Recognition of a Geobacillus heme-degrading monooxygenase by a nanobody

The surface that this nanobody covered on the heme-degrading monooxygenase from Geobacillus comprised a helical stretch, neighbouring β-strands and adjoining loops. It mixed aliphatic and aromatic side chains with a few basic ones. All structures here were modelled, so every effect on binding is a prediction, not a measurement.

Target sequence, possibly a single domain of the protein: MTAMYLVANEIRVKKGFASQLVKRFEERKGIEKAPGFVRLDILVNEQPNNYDEVRVCTMWETKDAFIGWTKSEAFRKAHDQRGKAPLDYVLGNQMYAYEVALTFGG

Starting nanobody sequence: QVQLQESGGGLVQAGGSLRLSCAASGSIGNIIAMGWYRQAPGKQREFVAISFFFYTSYAGSVKGRFTISRDNAKNTVYLQMNSLEPEDTAVYYCNVVTLFGIYWGQGTQVTVSA

Here is the predicted structure of the unmutated complex.
Amino acid sequence: MTAMYLVANEIRVKKGFASQLVKRFEERKGIEKAPGFVRLDILVNEQPNNYDEVRVCTMWETKDAFIGWTKSEAFRKAHDQRGKAPLDYVLGNQMYAYEVALTFGG
Amino acid sequence: QVQLQESGGGLVQAGGSLRLSCAASGSIGNIIAMGWYRQAPGKQREFVAISFFFYTSYAGSVKGRFTISRDNAKNTVYLQMNSLEPEDTAVYYCNVVTLFGIYWGQGTQVTVSA
Repeated sequence: MTAMYLVANEIRVKKGFASQLVKRFEERKGIEKAPGFVRLDILVNEQPNNYDEVRVCTMWETKDAFIGWTKSEAFRKAHDQRGKAPLDYVLGNQMYAYEVALTFGG
Repeated sequence: QVQLQESGGGLVQAGGSLRLSCAASGSIGNIIAMGWYRQAPGKQREFVAISFFFYTSYAGSVKGRFTISRDNAKNTVYLQMNSLEPEDTAVYYCNVVTLFGIYWGQGTQVTVSA
């Protein structure tokens, strides 16, 4: 069985700004139509004292599906910030990629 | 503001090689992806190669002949172009994706003569 693939972008934002970043993903369209797309989860962790964490997790049927998306027009549009409010509250980010070893529940 | 500085284009005979480079500077933060696209006269811009932090991918027409690589310390992406053919003639554009936006270079001309 070909492993599913999860790509996560861990984004740190100024304390109190997680909801503003989450709202930017509500306005985003197109990834849900990408071949092999399974799910997008936007996770919020507000426990740290000095920042909020927003983690953008995408799940794909295969690694090749994710790669195909990164080459697509939809990927470009998802990262197009023209005409949108500045992301001056972002402190930094780190990307992670995983082969999904086990999954249960769905 | 992100600035992209492309170089390495030019005229080469078929079968020859060129190496393109693109340096990113300015308010770039963490770069998500760097890549190359090209546009021949009268055609739509097409994907050539992309470097994500843990993989690379190529258009079928250039696979095996072109190699993308990155120097993360210099925020620079390279495209090594071998076994060039006249149909590789195009303006080659650097593309950089960050959390702050997507950025395009001004392009560098590659011309492959028969």

Numbering is sequential along each chain and follows no antibody scheme. Every swap was made in the binder, and each round was built on, and compared with, the running best. At the outset, the binder's CDR1 loop lay against the target strand bearing Asn93 and Met95. CDR2 spanned the strands and the helical residues Phe66, Ile67 and Thr70, while CDR3 reached the target's Phe75, Arg76, His79 and Leu87.

Round 1. The CDR2 swaps p.Phe54Asp and p.Ser57Asp left predicted binding unchanged. Phe54 had rested against the target's Tyr5, Phe66 and Ala97, whereas aspartate only grazed Lys63. Asp57 drew closer than serine to the target's Ile67 and formed a salt bridge with Lys71, and the binder's Phe53 picked up target Ala97. These gains may have offset the lost aromatic contacts, or neither change mattered much. The starting design remained the running best.

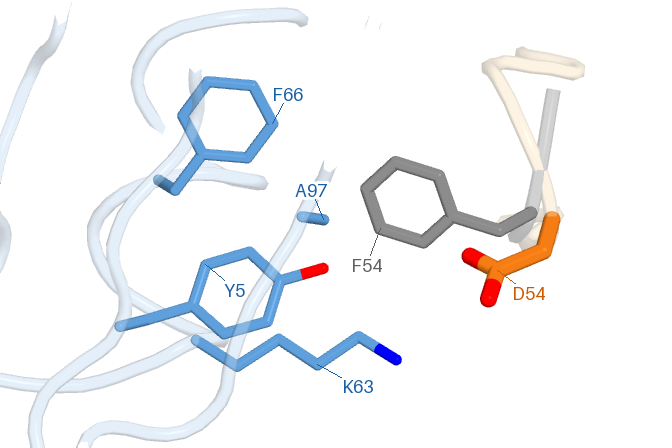
The p.Phe54Asp swap beside target Tyr5, Lys63, Phe66 and Ala97, with the old side chain gray, the new one orange and target residues blue. Only one of the repeated predictions is pictured each time, with dashes for its possible hydrogen bonds; the discussion ignores those that don't recur across predictions.

Round 2. With p.Asn30Ser in CDR1 and p.Tyr55Trp and p.Ser57Arg in CDR2, the design ranked far lower. Asn30 had hydrogen-bonded to the backbone of target Asn93, and Tyr55 had lain against Phe66 and Ile67 while hydrogen-bonding to Thr70. The variant could not be placed reliably on the target, so its contacts offered no explanation and no single swap could be blamed. All were discarded.

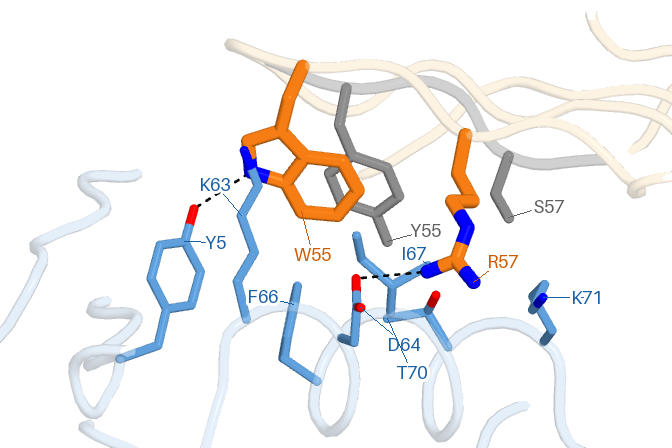
The p.Tyr55Trp and p.Ser57Arg swaps with target Lys63, Asp64, Phe66, Ile67, Thr70 and Lys71.

Round 3. Predicted affinity rose with p.Asn30Phe in CDR1, p.Phe52Leu in CDR2 and p.Ile102Asn in CDR3. Position 30 traded its hydrogen bond for a ring laid across the target's Val90, Leu91 and Gly92. Glycine has no side chain, which lets a flat ring approach a strand closely. Leu52 held on to target Phe66 and Thr70 but gave up Met95, and Asn102 kept Arg76 but left Asp80. The new CDR1 contacts were a plausible source of the gain, though no swap was isolated. This design became the running best.

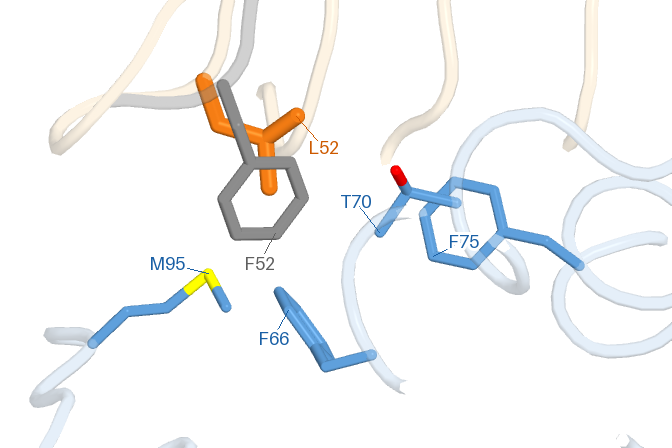
The p.Phe52Leu swap among target Phe66, Thr70, Phe75 and Met95.

Round 4. The pairing of p.Phe30Leu in CDR1 with p.Phe100Leu in CDR3 was computed to be unfavorable. Leu30 shifted to the target's Gly92 and Asn93, away from Val90 and Leu91. Leu100 retained target Leu87 but also lost Val90. Elsewhere, the binder's Asn95 lost its hydrogen bond to target Arg76, which framework Trp104 now touched. The smaller side chains probably covered the patch around Val90 less well, and both phenylalanines were retained.

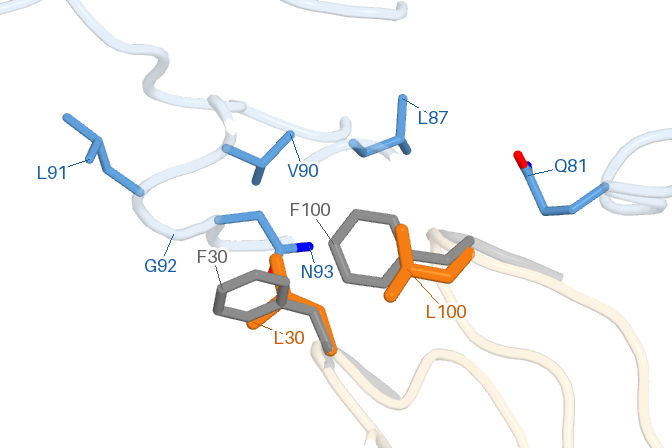
The p.Phe30Leu and p.Phe100Leu swaps near target Leu87, Val90, Leu91, Gly92 and Asn93.

Round 5. On its own, p.Ser57Asp in CDR2 made no appreciable difference to predicted binding. In the running best, serine hydrogen-bonded to the target's Lys71, and aspartate replaced that bond with a salt bridge. A charged group is costly to strip of water, which may have cancelled the added attraction. Serine stayed.

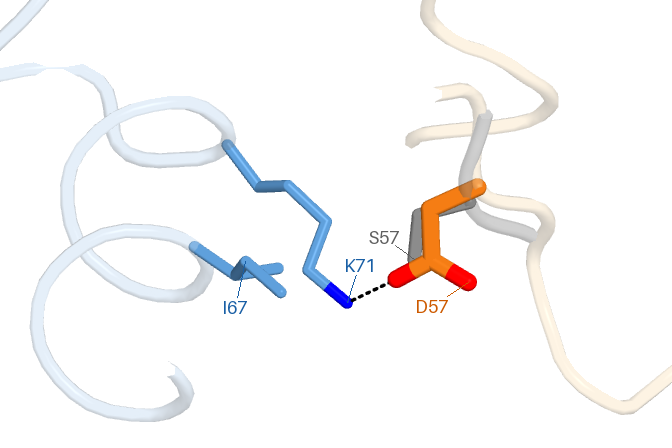
The p.Ser57Asp swap next to target Ile67 and Lys71.

Round 6. Predicted binding was improved by p.Ala33Thr in CDR1 together with p.Tyr55Leu in CDR2. Alanine had hardly reached the target's Phe75, but the larger threonine sat against the ring, and the binder's Val97 gained contact with target Arg76. Leu55 kept target Ile67 while giving up Phe66 and the hydrogen bond to Thr70. A closer fit at Phe75 may have outweighed those losses, although the swaps were not separated. Both passed into the running best.

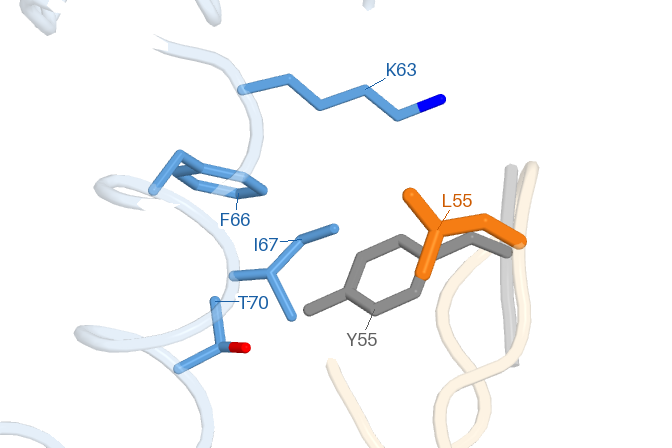
The p.Tyr55Leu swap with target Lys63, Phe66, Ile67 and Thr70.

Round 7. A design carrying p.Phe30Tyr and p.Thr33Gln, both in CDR1, ranked about level. Tyr30 preserved the ring contacts and added hydrogen bonding to the backbone of target Val90 and Leu91. Gln33 stayed against Phe75 and bonded to the Thr70 backbone. However, the binder's Ile50 lost target Thr70, and its Asn95 let go of target Arg76. The gains and losses may have balanced, and neither swap was adopted.

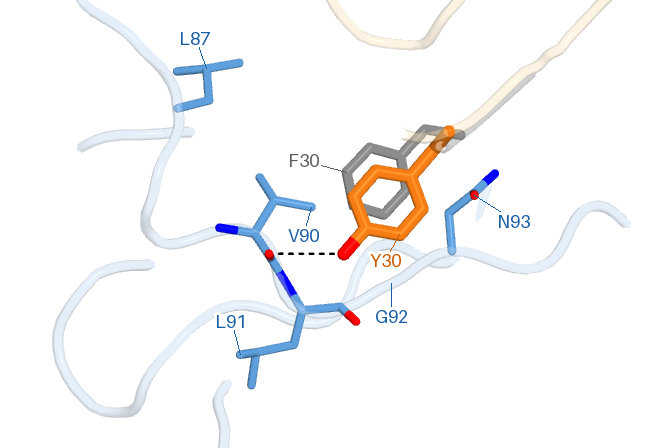
The p.Phe30Tyr swap over target Leu87, Val90, Leu91, Gly92 and Asn93.

Round 8. The CDR2 swap p.Phe53Pro raised predicted affinity. Proline touched the target's Met95 just as phenylalanine had, but the neighbouring binder residue, Phe54, gained contact with target Val7 and Met95. Because proline restricts the backbone, it probably held the loop in a shape that seated Phe54 better on the strands. The variant became the running best.

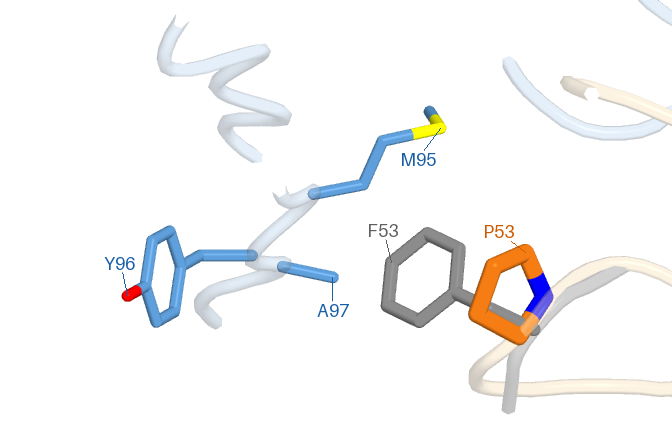
The p.Phe53Pro swap beside target Met95, Tyr96 and Ala97.

Round 9. When p.Ser57Asp was introduced into the proline-containing CDR2, predicted binding was unchanged. Aspartate again turned the hydrogen bond with target Lys71 into a salt bridge, and it also leaned against Ile67. The charge pair apparently offered no advantage over a neutral hydroxyl, so serine was kept.

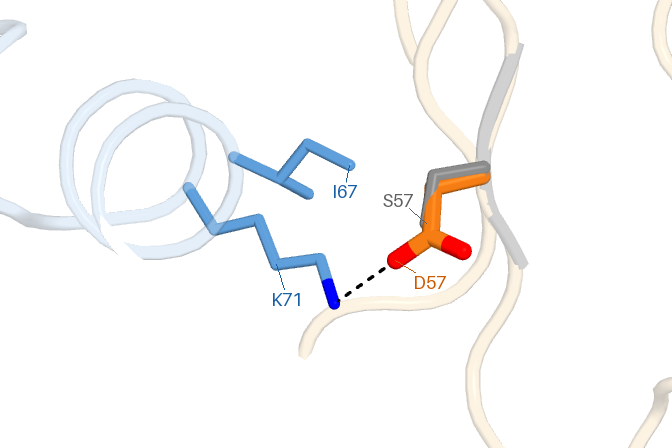
The p.Ser57Asp swap with target Ile67 and Lys71.

Round 10. Predicted affinity fell with p.Ser57Arg at the same CDR2 position. Arginine formed a salt bridge with the target's Asp64 and touched Ile67, but the hydrogen bond to Lys71 was gone. Serine and aspartate could both accept a bond from that lysine. Arginine could not, and it brought a positive charge into the vicinity, which may explain why its own salt bridge did not compensate. The swap was dropped.

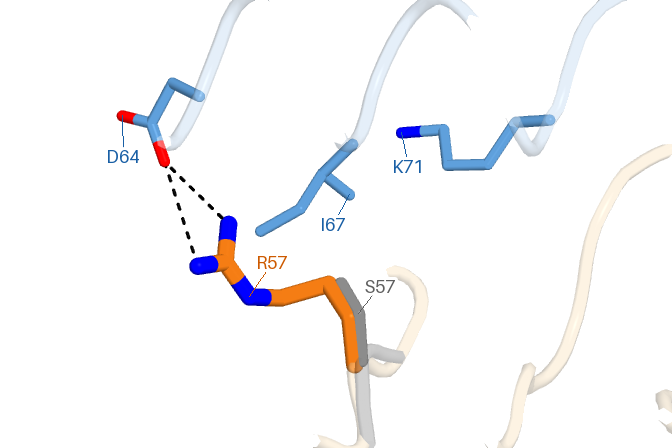
The p.Ser57Arg swap among target Asp64, Ile67 and Lys71.

Round 11. The CDR3 swaps p.Asn95Tyr and p.Asn102Phe were computed to be strongly unfavorable. The binder's Asn95 had lain against target Arg76 and hydrogen-bonded to it, whereas tyrosine made no persistent contact. Phe102 still touched Arg76, now joined by framework Trp104. The disturbance spread, as the binder's Thr33 and Val97 both lost target Phe75, and Val97 also lost Arg76. The bulky rings, singly or together, probably spoiled the fit against the helix. Both asparagines stayed.

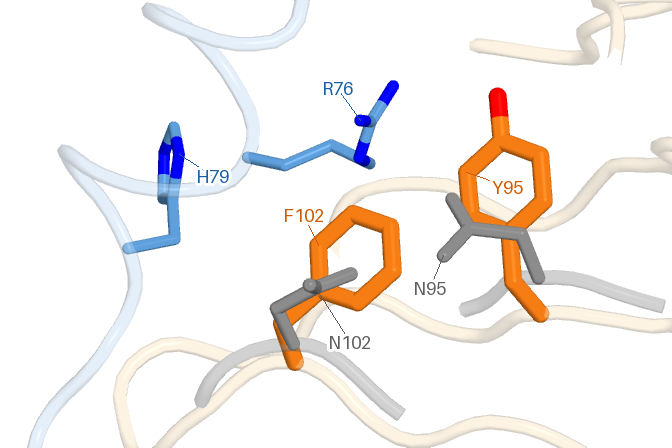
The p.Asn95Tyr and p.Asn102Phe swaps near target Arg76 and His79.

Round 12. With p.Val97Asp in CDR3, the design ranked far lower. Valine had fitted among the target's Phe75, Arg76 and His79. Aspartate remained against Phe75 and His79 but lost Arg76, with which it formed no salt bridge, and the binder's Asn95 also loosened against that arginine. An unpaired charge beside these rings probably carried a heavy cost in lost hydration. Valine was retained.

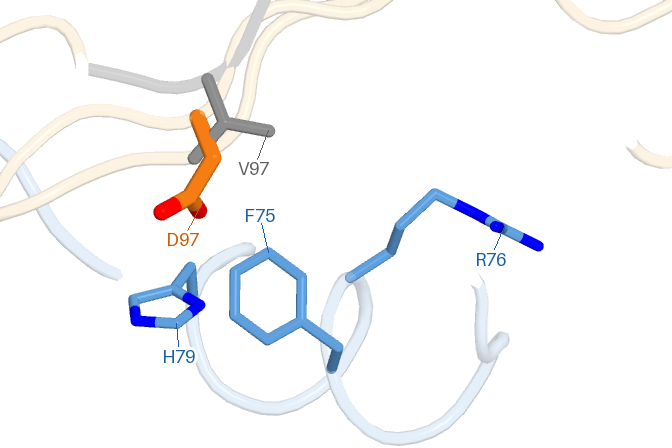
The p.Val97Asp swap with target Phe75, Arg76 and His79.

Round 13. Tested alone, p.Phe30Tyr in CDR1 left predicted affinity about where it was. Tyrosine covered the target's Val90, Leu91 and Gly92 as phenylalanine had, extended to Asn93, and hydrogen-bonded to the backbone of Val90 and Leu91. The shared ring seemed to be what mattered, with the new bonds perhaps merely replacing bonds to water. The running best kept Phe30.

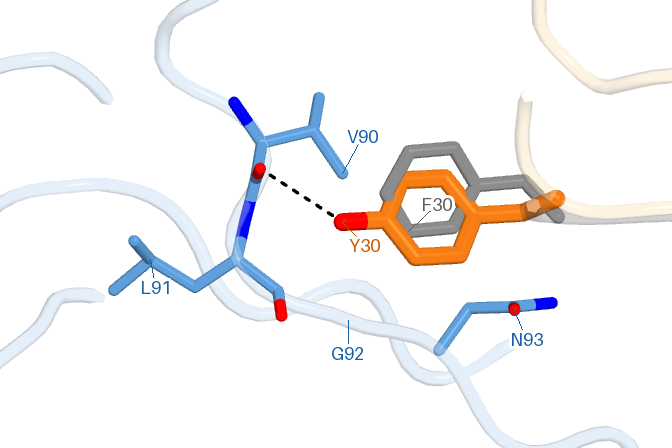
The p.Phe30Tyr swap against target Val90, Leu91, Gly92 and Asn93.

Round 14. Predicted binding was sharply reduced by p.Ile50Arg in CDR2. Arginine maintained isoleucine's contact with target Thr70 and added a hydrogen bond to its backbone, but placed a positive charge near target Arg76. Hydrogen bonds were lost from the binder's Tyr37 and Ser57 to target Lys71, and from its Asn95 to target Arg76. Repulsion and extra bulk probably unsettled this polar network. The swap was rejected.

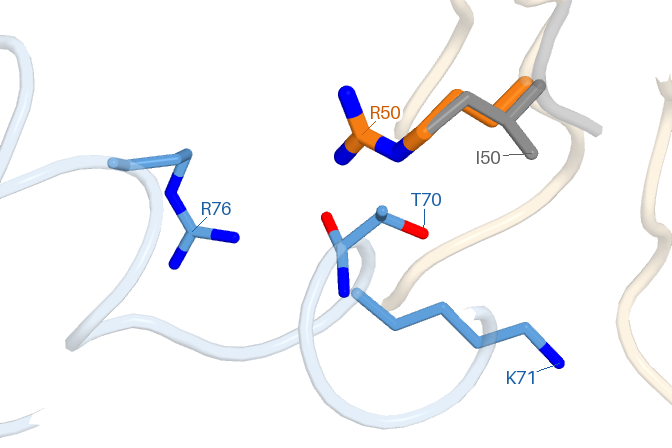
The p.Ile50Arg swap near target Thr70, Lys71 and Arg76.

Round 15. Combining p.Phe30Lys in CDR1 with p.Phe100Arg in CDR3 caused a large fall in predicted affinity. The phenylalanines had together covered the target's Leu87, Val90, Leu91 and Gly92. No dependable binding arrangement emerged for the variant, so new contacts could not be read. Charged, flexible side chains would be expected to suit this nonpolar patch poorly, and neither was carried forward.

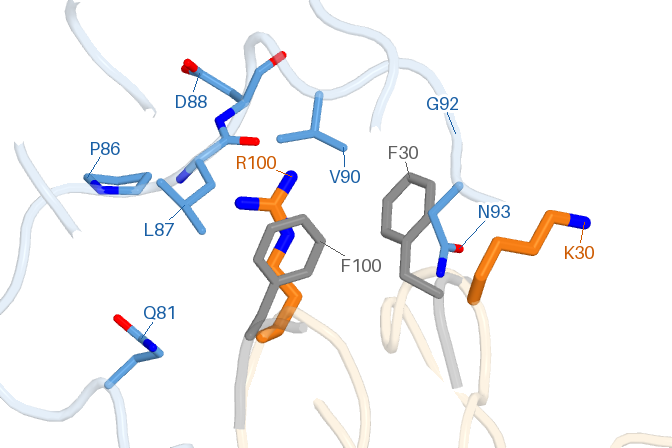
The p.Phe30Lys and p.Phe100Arg variant laid onto the earlier design's pose, with target Pro86, Leu87, Asp88, Val90, Gly92 and Asn93.

Round 16. The CDR2 swap p.Leu55Trp was computed to be neutral. Leucine had touched only the target's Ile67, while tryptophan also spread over Tyr5, Lys63, Phe66 and Ala97. The binder's Phe54 lost target Val7 and Phe66 as it gained Tyr96, and Leu52 picked up target Thr70. The large ring seemed partly to take over surface from its neighbour, which would account for the lack of benefit. Leucine stayed.

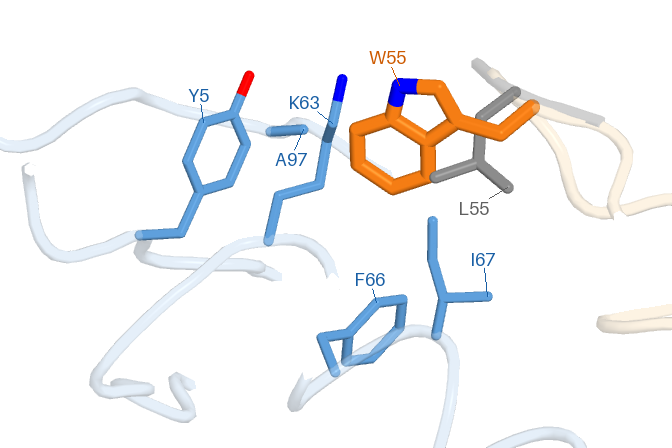
The p.Leu55Trp swap with target Tyr5, Lys63, Phe66, Ile67 and Ala97.

Round 17. The design ranked lower with p.Ile32Ser in CDR1 and p.Leu52Val in CDR2. Isoleucine had sat against the target's Met95, which serine only brushed. Valine lost leucine's contact with target Phe66 and came just within reach of Thr70. Both swaps shortened a hydrophobic side chain and probably left gaps, though their separate costs were unknown. The running best stood.

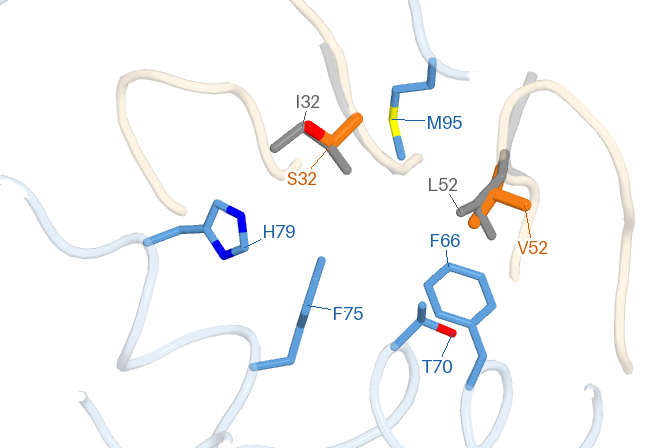
The p.Ile32Ser and p.Leu52Val swaps near target Phe66, Thr70, Phe75, His79 and Met95.

Round 18. Predicted binding was reduced by the CDR3 swaps p.Val97Met and p.Gly101Tyr. Methionine kept the target's Phe75 and His79 but lost Arg76. Tyr101 preserved glycine's main-chain hydrogen bond with His79 and added contact with Arg82, while the binder's Phe100 reached target Leu21 and Arg24 and its Leu52 touched Thr70. Against these gains, the binder's Tyr37 and Ser57 lost their bonds to target Lys71, and its Asn95 loosened against Arg76. The added bulk may have shifted the nanobody along the helix. Neither swap was kept.

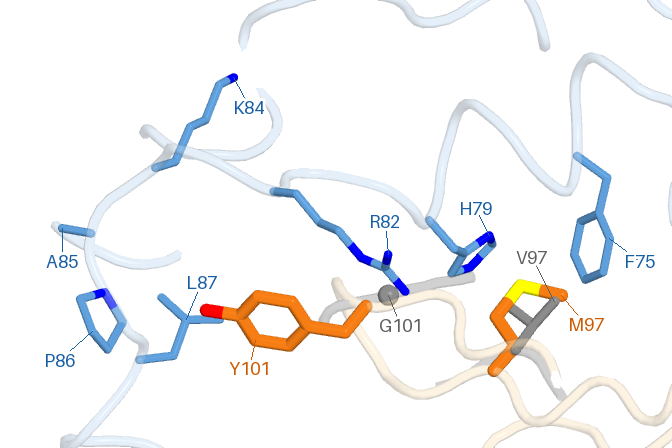
The p.Val97Met and p.Gly101Tyr swaps with target Phe75, His79, Arg82, Lys84, Pro86 and Leu87.

Round 19. With p.Leu55Trp in CDR2 and p.Val97Tyr in CDR3, predicted affinity fell steeply. Trp55 spread out as in round 16 and now hydrogen-bonded to target Tyr5. Tyr97 touched Phe75 and hydrogen-bonded to His79, but lost Arg76. The binder's Ile32, Tyr37 and Phe54 lost their holds on target Met95, Lys71 and Val7, respectively. Since the tryptophan had been neutral alone, the likelier cause was a tyrosine too large for valine's place. The pair was set aside.

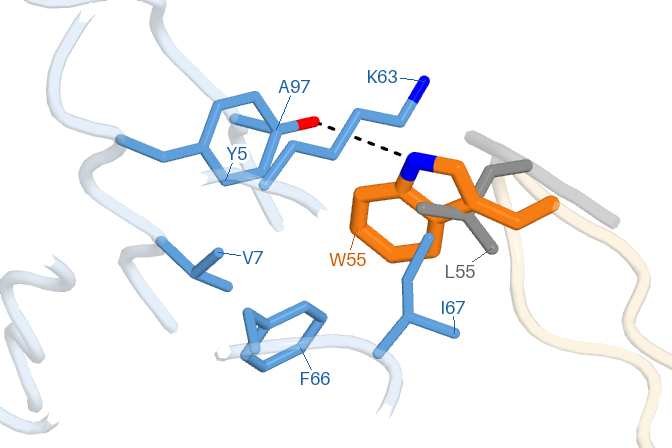
The p.Leu55Trp swap among target Tyr5, Val7, Lys63, Phe66, Ile67 and Ala97.

The best design overall was that of round 8, which carried p.Asn30Phe, p.Ala33Thr, p.Phe52Leu, p.Phe53Pro, p.Tyr55Leu and p.Ile102Asn. It ranked far higher than the starting nanobody, and its interface was modelled with confidence.

Final nanobody sequence: QVQLQESGGGLVQAGGSLRLSCAASGSIGFIITMGWYRQAPGKQREFVAISLPFLTSYAGSVKGRFTISRDNAKNTVYLQMNSLEPEDTAVYYCNVVTLFGNYWGQGTQVTVSA

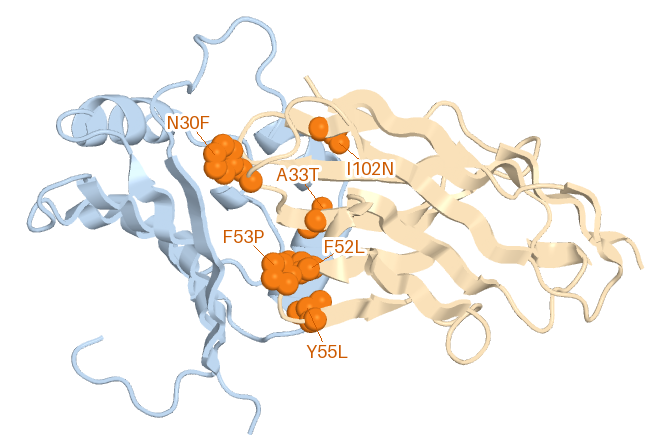
The final complex, with the target pale blue, the binder pale orange and the side chains that differ from the start shown as orange spheres.

On the target's strands and adjoining loop, the predictions favored nonpolar cover. This meant phenylalanine or tyrosine at binder position 30 over target Val90 to Gly92, with Phe100 beside target Leu87, and Ile32 and Leu52 long enough to reach target Met95 and Phe66. The evidence for the last three came only from paired swaps. Pro53 was the one swap computed to help on its own, apparently by seating Phe54. Position 55 accepted either leucine or tryptophan.

Along the helix, the predictions favored compact, uncharged side chains: valine at binder position 97 among target Phe75, Arg76 and His79, isoleucine at 50 against Thr70, and threonine at 33 against Phe75. They also favored keeping the hydrogen bonds from the binder's Tyr37, Ser57 and Asn95 to target Lys71 and Arg76, with aspartate an equal alternative at 57. The features to avoid were arginine at 50 or 57, an acid at 97, added bulk in CDR3 against the helix, and small or charged replacements for the rings at 30 and 100. Extra hydrogen bonds and salt bridges did not by themselves raise predicted affinity.